User: The target is a helix-turn-helix transcriptional regulator from Neisseriaceae, possibly only one domain of it, and the binder is a nanobody. Both chains are numbered sequentially as shown.
Target sequence: MKINEKIKWIRERSGLSQEGMAEKLGLATSTYSKMEQGRINISLQRLEKIASILGMNTVDLLENGGHLVCLVSENNSSNYYGVSAELSAELERYKLMLQHKDELIEKQRELLEQQKRELAALNEIIALMKGRSS
Starting nanobody: EVQLQASGGGLVQAGGSLRLSCAASRSIFGIIGRGWYRQAPGKQRELVASISNNGDTNYPDSVKGRFAISRDNAENTVYLQMNSLKPEDTAVYYCNTFTVRPREFWGQGTQVTVSS

Folding the sequences together gives this model.
């Protein structure tokens, strides 16, 4: 998913209008709308502010499956052009590792829940045995 | 697989209150925010409350001041307090969680009926 599409997807689910985003960024609504459409590039400075408004890390917005975020340099704007193919590949590897660890955690949770049910059943049997032998 | 279970719906008189809850079956990684939506018969599903990971909330004008979203991250639960209910609030209410991947998880829904 491209970064502009990701921003739109998150904004919509956060209940924020394009007008509201533009106001918080100090931009015209049309300028912000063009950013979401991918018609103008988003500077790193603006991307950091967008992430803050959306309540997330800038790095989470930059995770594009190995794609570089290319921002056209403007007068005082900064570019996030420096993300190399090597850095992008490393970020993708970390994403896959996190996915694997999440899957492992879920498996361990399921086993723990199974063990809890087994313990509850054994405790119930022990309680029945105590009631009969006393 | 993550399941969201919404509860707390029911029949209530106009002007009354309900509190909906939505519990996740397990922790979800990468949460950006959570929300409540509603859908009346023949209408499109609409957002009625959102809460971001940093605690910021958003509401449409139709429910602002009457509805309040909150969360309990330790219990993987999000709540919707609905006050001053109107017959127009009658709908099936759905909870939602959305993540950085991006991915969305939805609850099954709970019916809220507000009688006049």
């Amino acid at each position: 998913m491209k970064i502009n599409e990701k921003i739109k997807w998150i904004r919509e689910r956060s209940g924020l209008s394009q007008e509201g985003m533009a106001e918080k960024l100090g931009l015209a609504t049309s300028t912000y709308s063009k950013m979401e459409q991918g018609r103008i590039n988003i500077s790193l400075q603006r991307l950091e502010k967008i992430a803050s408004i959306l309540g997330m890390n800038t790095v989470d917005l930059l995770e594009n499956g190995g794609h570089l975020v290319c921002l056209v340099s403007e007068n005082n704007s900064s570019n996030y052009y420096g993300v190399s193919a090597e850095l992008s590949a490393e970020l993708e590897r970390y994403k896959l590792m996190l996915q694997h660890k999440d899957e492992l955690i879920e498996k361990q949770r399921e086993l723990l829940e199974q063990q809890k049910r087994e313990l509850a059943a054994l405790n119930e049997i022990i309680a029945l045995m105590k009631g009969r032998s006393s | 697989e993550v399941q969201l279970q919404a509860s707390g719906g029911g029949l209530v008189q106009a002007g009354g209150s309900l509190r909906l809850s939505c519990a996740a079956s397990r922790s979800i990684f990468g949460i950006i925010g959570r929300g409540w939506y509603r859908q009346a018969p023949g209408k499109q599903r609409e957002l009625v409350a959102s809460i971001s990971n940093n605690g910021d909330t958003n509401y449409p004008d139709s429910v602002k001041g009457r509805f309040a979203i909150s969360r309990d991250n330790a219990e993987n639960t999000v709540y919707l307090q609905m006050n001053s209910l109107k017959p127009e609030d009658t709908a099936v209410y759905y909870c939602n969680t959305f993540t950085v991947r991006p991915r969305e998880f939805w609850g099954q829904g709970t019916q809220v009926t507000v009688s006049s």
The structures and binding effects discussed here all come from computation; none was measured.
Take a double mutation in the third binding loop, CDR3, first: R101K with E104T. How does that variant do?

Reply: It falls far behind the starting design in the prediction. In the starting design, binder E104 forms a salt bridge with target R13 and also rests against target W9, while binder R101 forms a salt bridge with target E63 and sits near the like-charged K95. With both mutations, the model finds no reliable placement for either new side chain. Threonine has no charge to offer R13, which probably hurts, but the pair alone can't show how the loss divides between the two positions.

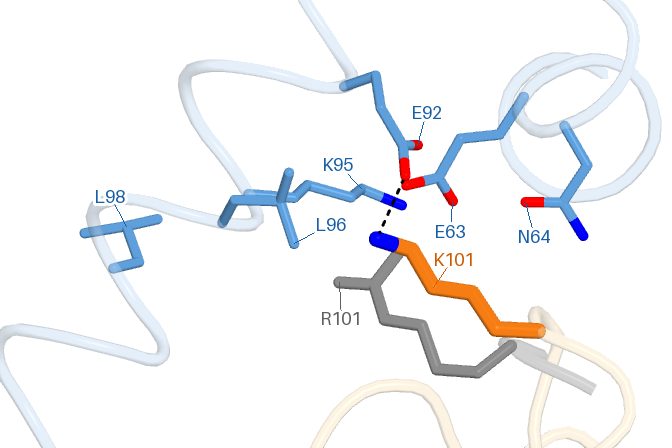
Close-up of R101K, with the old side chain in gray, the new one in orange and target residues including E63, E92 and K95 in blue. The close-ups each come from a single predicted structure, whose polar contacts are dashed; some don't hold up in repeat predictions, and the text doesn't count them.

User: Now from the starting design again, F29N in CDR1 together with S50F in CDR2. One swaps an aromatic for a polar residue, the other does the reverse.

Reply: Predicted affinity falls sharply. Binder F29 lies against target D102, and the side chain of binder S50 hydrogen-bonds to the backbone of target S14. Neither replacement settles into a dependable position. Phenylalanine is much bulkier than serine and cannot make that hydrogen bond, a likely part of the problem. F29N may contribute too, and nothing here separates them.

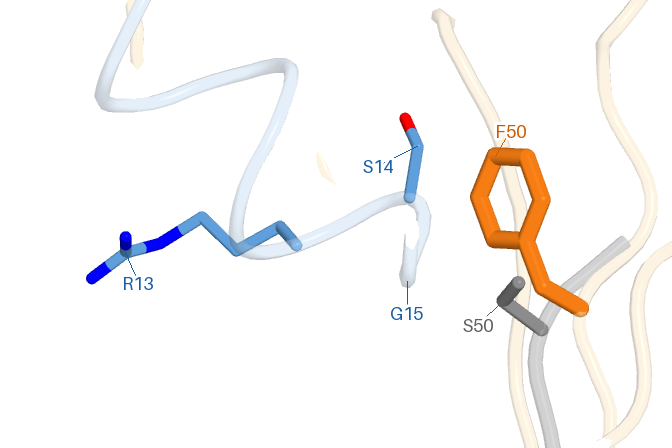
Close-up of S50F beside target residues R13, S14 and G15.

User: What about S27N in CDR1 combined with R101K?

Reply: The calculation sees no real difference, so the working design stays as it is. Binder S27 only grazes target R109, and N27 only grazes target E106 instead. At position 101, lysine gives up the salt bridge with target E63 and lightly touches target Q99. Lysine keeps the positive charge, yet the specific pairing with E63 is gone at no clear predicted cost. That makes R101K a less likely culprit in the earlier pairing with E104T, though not an excluded one.

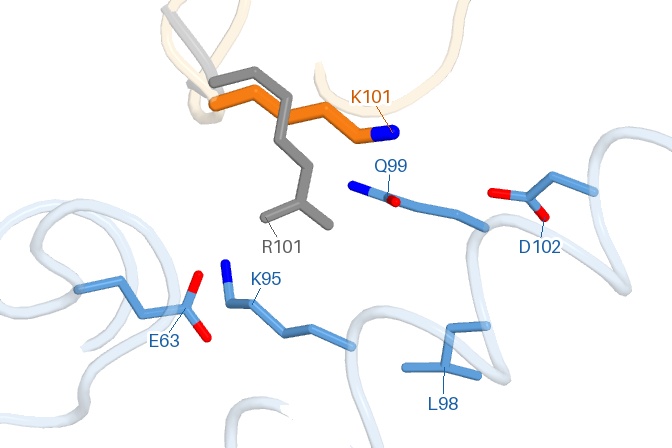
Close-up of R101K near target residues E63, K95, Q99 and D102.

User: Next, a single mutation in CDR3: F98I, aromatic to branched aliphatic.

Reply: This one is disfavored by the calculation, and plainly so. Binder F98 sits against target W9 and R13. Isoleucine is still hydrophobic, but it has no aromatic ring, and the model can't place it with confidence. A flat ring probably suits a neighborhood made of tryptophan and arginine better than an aliphatic side chain does.

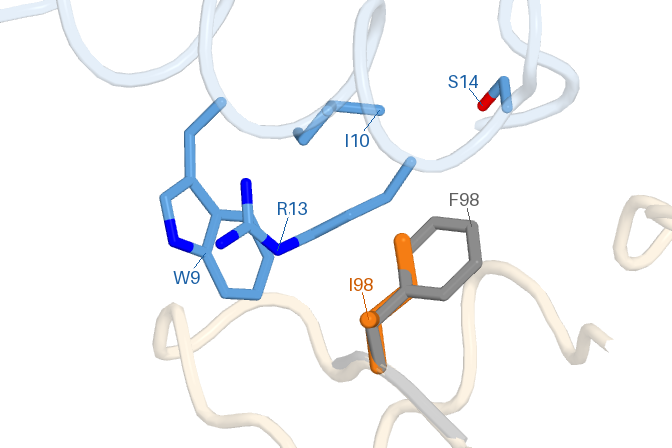
Close-up of F98I, the variant laid onto the earlier design's pose, with target residues W9, I10, R13 and S14.

User: Then keep an aromatic there but enlarge it: F98W, with N58D in CDR2.

Reply: The variant is expected to hurt binding badly. Tryptophan preserves aromaticity but is larger than phenylalanine, so it may not fit the same space. Meanwhile, the side chain of binder N58 hydrogen-bonds to the backbone of target S14 and touches target G15, and aspartate brings a negative charge to that spot. Neither new residue gets a trustworthy position, and the two effects can't be told apart.

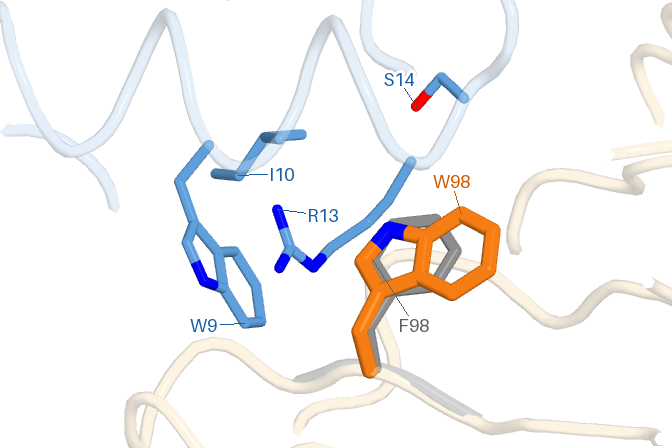
Close-up of F98W, the variant laid onto the earlier design's pose, with target residues W9, I10, R13 and S14.

User: Does R101S, on its own, change anything?

Reply: Hardly: it comes out level with the working design, which is kept. Serine is short and uncharged, and it holds no lasting contact with the target. The salt bridge to target E63 disappears, but so does the positive charge close to target K95. Those effects may roughly cancel, which would explain why losing a salt bridge costs so little in the prediction.

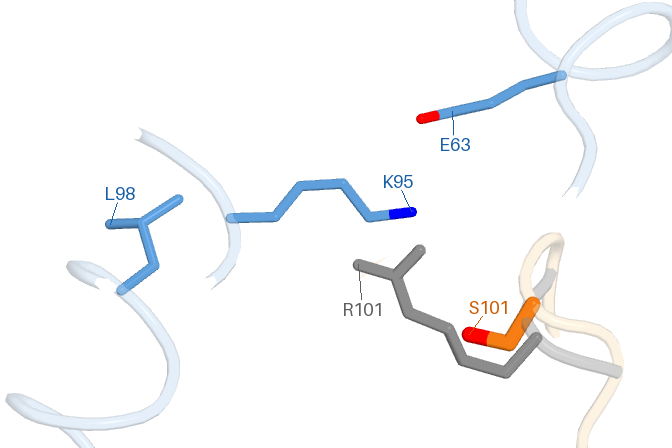
Close-up of R101S near target residues E63, K95 and L98.

User: And R26Y, in CDR1?

Reply: Predicted affinity stays about where it was, and the mutation isn't carried forward. Binder R26 forms a salt bridge with target E106 and also leans on target R109; Y26 merely brushes R109. Elsewhere, binder R101 picks up a salt bridge with target D102. That new charge pairing may compensate for the lost one, but the contacts don't prove it.

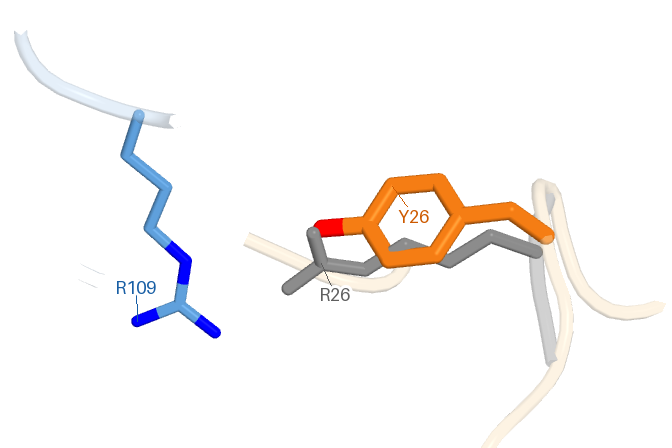
Close-up of R26Y beside target R109, with the old binder laid onto the new pose.

User: Back to CDR3 for V100Y, a small aliphatic residue exchanged for a large aromatic one.

Reply: It comes out ahead in the prediction, so V100Y joins the working design. Binder V100 touches target D60, and its backbone hydrogen-bonds to target K6. Y100 keeps both and reaches target E63 as well. The backbone hydrogen bond survives the change of side chain, so the likely gain is the extra contact surface of the larger residue.

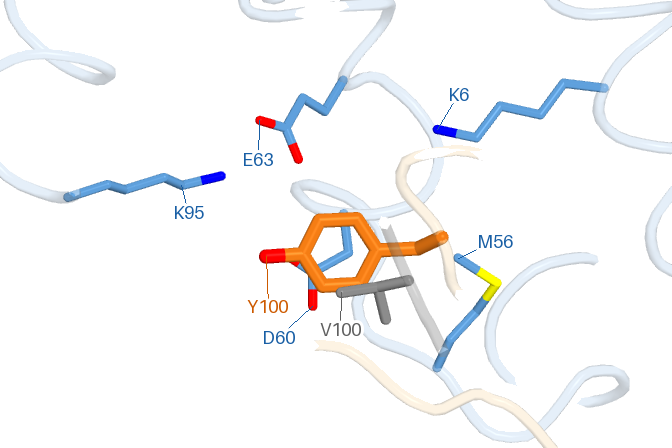
Close-up of V100Y with target residues K6, M56, D60, E63 and K95.

User: With Y100 in place, try I32M in CDR1 and S50L in CDR2.

Reply: The pair drops far behind. Binder I32 touches target I10 and M56, whereas M32 keeps only M56. L50 still lies against target S14 but loses the side-chain hydrogen bond to its backbone, as an aliphatic residue must. The whole pose shifts: binder N58 loses its own hydrogen bond to S14 and its contact with target G15, while binder Y100 gains M56. Losing polar contacts around S14 is a plausible cause, though the share due to I32M remains unknown.

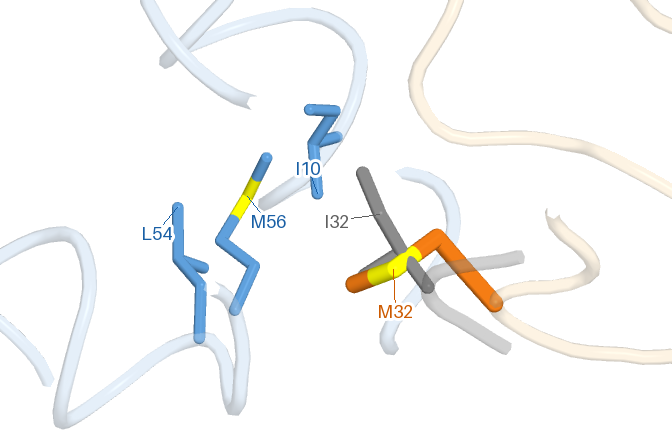
Close-up of I32M with target residues I10, L54 and M56.

User: How about F98H with R101S, both in CDR3?

Reply: A large loss in predicted affinity. Histidine is aromatic too, but smaller and more polar than phenylalanine, so it is probably a poorer partner for target W9 and R13. Binder R101 now only skims target E63, G65 and E92, leaving S101 little to lose. Neither replacement is placed reliably. R101S made no difference alone, before V100Y, which points toward F98H without settling the matter.

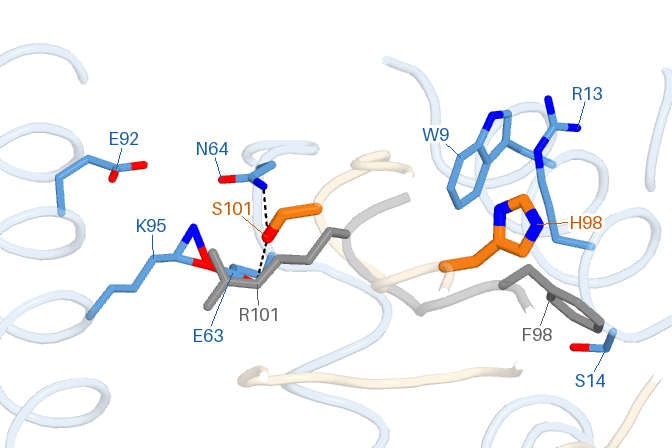
Close-up of F98H and R101S with target residues including W9, R13, E63 and K95.

User: Position 98 once more, this time with a flexible, unbranched hydrophobic residue: F98M.

Reply: The calculation disfavors it strongly. This is a single mutation, so the loss belongs to position 98. Methionine can be greasy and fairly long, but it has no ring, and the model gives it no secure place against target W9 and R13. As with isoleucine, hydrophobicity alone does not appear to be enough.

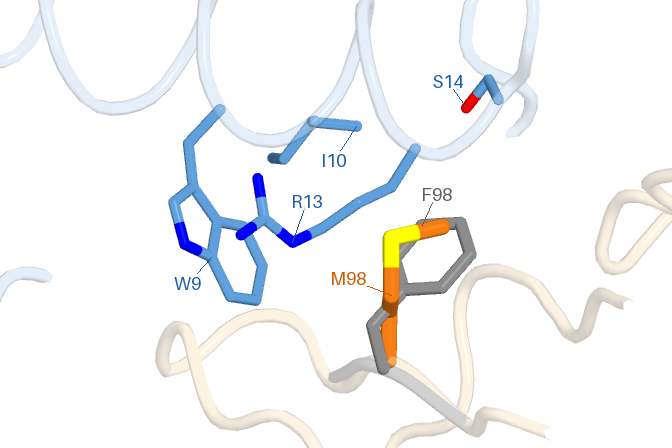
Close-up of F98M, the variant laid onto the earlier design's pose, with target residues W9, I10, R13 and S14.

User: Suppose the new tyrosine becomes leucine, Y100L, alongside R101K.

Reply: That variant is expected to bind much more weakly. Binder Y100 has contacts with target D60 and E63, plus its backbone hydrogen bond to target K6; neither L100 nor K101 is modelled with a clear position. Leucine lacks the aromatic ring, which may matter. Still, the starting design had an aliphatic valine here, so the contacts don't fully explain so large a drop, and the two mutations aren't separated.

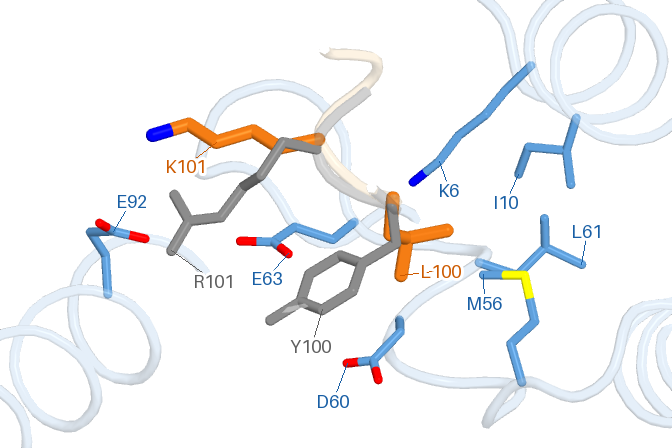
Close-up of Y100L and R101K, the variant laid onto the earlier design's pose, with target residues including K6, M56, D60 and E63.

User: What does S52L do, in CDR2?

Reply: It is favored by the calculation and becomes part of the working design. Binder S52 has no lasting contact with the target, whereas L52 rests against target S14 and L54. A hydrophobic side chain beside L54 is a sensible match, and probably the main source of the gain. Binder N54 also touches target G55, and the backbone of binder R101 hydrogen-bonds to the backbone of target G65.

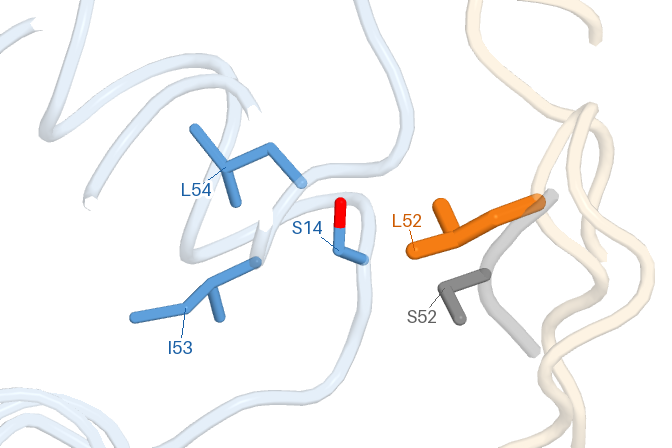
Close-up of S52L with target residues S14, I53 and L54.

User: On that background, S50T in CDR2 plus R103N in CDR3?

Reply: No meaningful change is predicted, and the working design stands. T50 still touches target S14, and its side chain now hydrogen-bonds to the backbone of target R13 rather than that of S14. Threonine, like serine, is small and carries a hydroxyl, which probably explains the tolerance. At 103, both arginine and asparagine only skim target W9. Binder E104 loses some contact with R13, without a clear overall penalty.

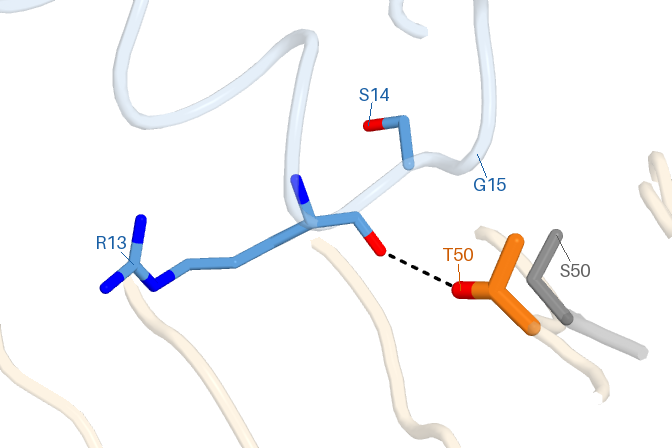
Close-up of S50T with target residues R13, S14 and G15.

User: And F98T, by itself?

Reply: Predicted affinity falls steeply. Interestingly, T98 still touches both target W9 and R13, so the partners are the same. But threonine is smaller, more polar and not aromatic, and it probably fills the site less well. Binder E104 also loses contact with R13. Touching the right residues is evidently not sufficient at this position.

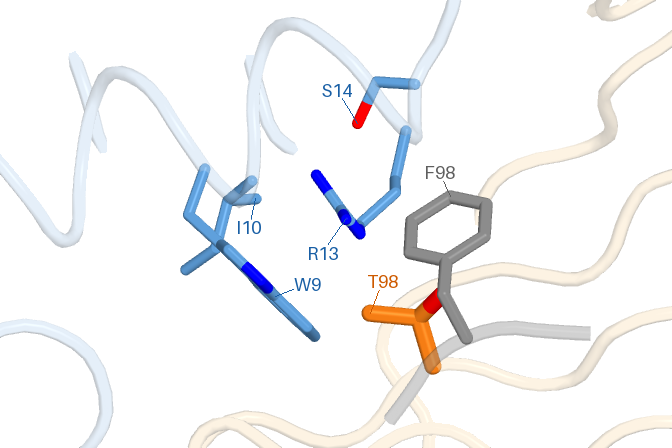
Close-up of F98T with target residues W9, I10, R13 and S14.

User: Now two subtle trims together: I32V in CDR1 and Y100F in CDR3.

Reply: The pair moves ahead in the prediction, and both mutations enter the working design. V32 keeps its contact with target M56 but gives up I10. F100 retains everything Y100 had: contact with target D60 and E63, and the backbone hydrogen bond to K6. The tyrosine hydroxyl therefore seems unnecessary, and the ring does the useful work. The contacts don't show where the improvement comes from, or which mutation supplies it.

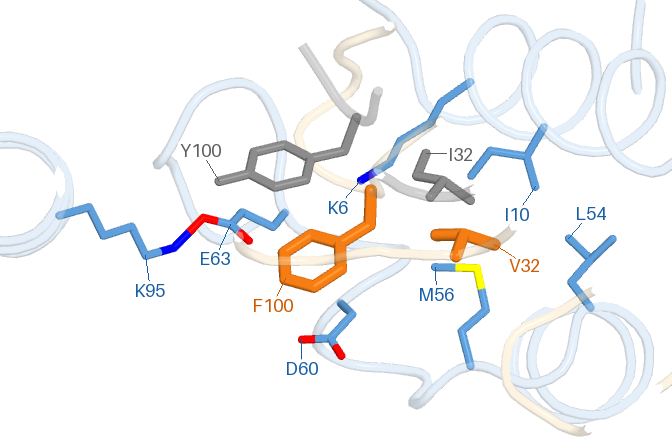
Close-up of Y100F and I32V with target residues including K6, I10, M56, D60 and E63.

User: What if R26 in CDR1 becomes asparagine, R26N?

Reply: The prediction barely distinguishes it from the working design, so R26 stays. By this stage binder R26 touches target E106 but no longer forms a salt bridge with it, and N26 makes no lasting contact at all. Losing an interaction this modest seems to cost little, in keeping with the neutral R26Y.

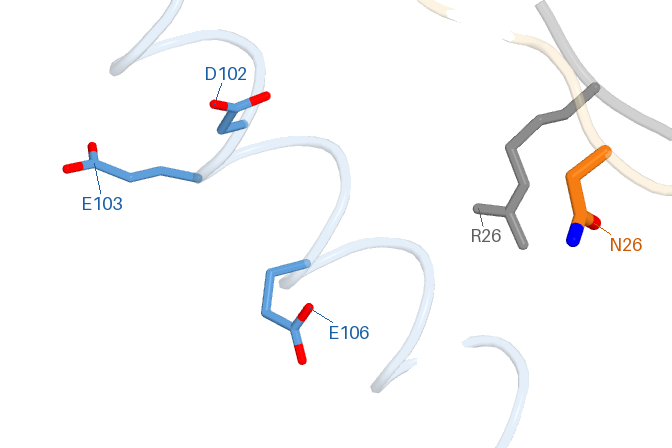
Close-up of R26N with target residues D102, E103 and E106.

User: Where does that leave the sequence?

Reply: The best design overall carries I32V, S52L and V100F relative to the start, and its predicted affinity is far higher.
Final nanobody: EVQLQASGGGLVQAGGSLRLSCAASRSIFGIVGRGWYRQAPGKQRELVASILNNGDTNYPDSVKGRFAISRDNAENTVYLQMNSLKPEDTAVYYCNTFTFRPREFWGQGTQVTVSS

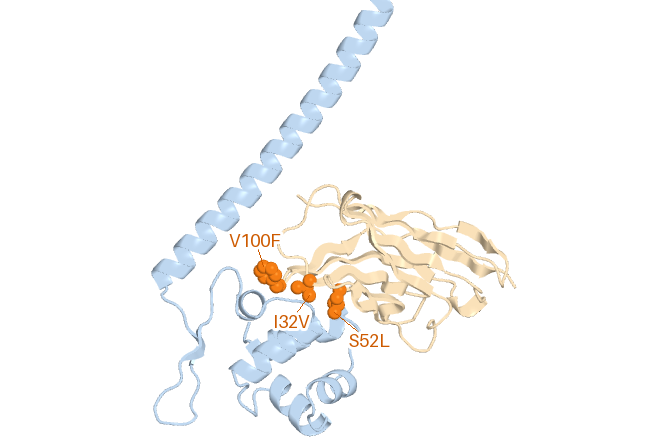
The whole final complex, with the target in pale blue, the binder in pale orange and the side chains that differ from the start as orange spheres.

User: So what does this target want from a binder?

Reply: The predictions favor a CDR3 anchored by phenylalanine at 98, against target W9 and R13. Isoleucine, methionine and threonine each lose ground there alone; tryptophan and histidine do so only in pairs, so the case against them is less certain. Position 100 favors a large aromatic near target D60 and E63: tyrosine beats valine, and phenylalanine does well alongside I32V. Leucine there is best avoided, though it was tried only with R101K.

In CDR2, position 50 seems to need a small side chain with a hydroxyl that can reach the backbone of target S14 or R13. Serine and threonine suit it, while phenylalanine and leucine appear in poor pairs. Position 52 favors leucine, next to target L54. Keeping N58 is prudent, since its side chain also hydrogen-bonds to the S14 backbone, but N58D was never isolated.

A negative charge at 104 matches target R13, and E104T belongs to a variant with a large predicted loss, so glutamate is the safer choice. At 32, valine is compatible with the best prediction, while methionine is doubtful.

Positions 26 and 101 look more forgiving: contacts with target E106 or E63 can be lost with little predicted change. The broad lesson is to protect the ring at 98 and the small polar group at 50, and to add hydrophobic or aromatic surface where a neighbor can use it, as at 52 and 100.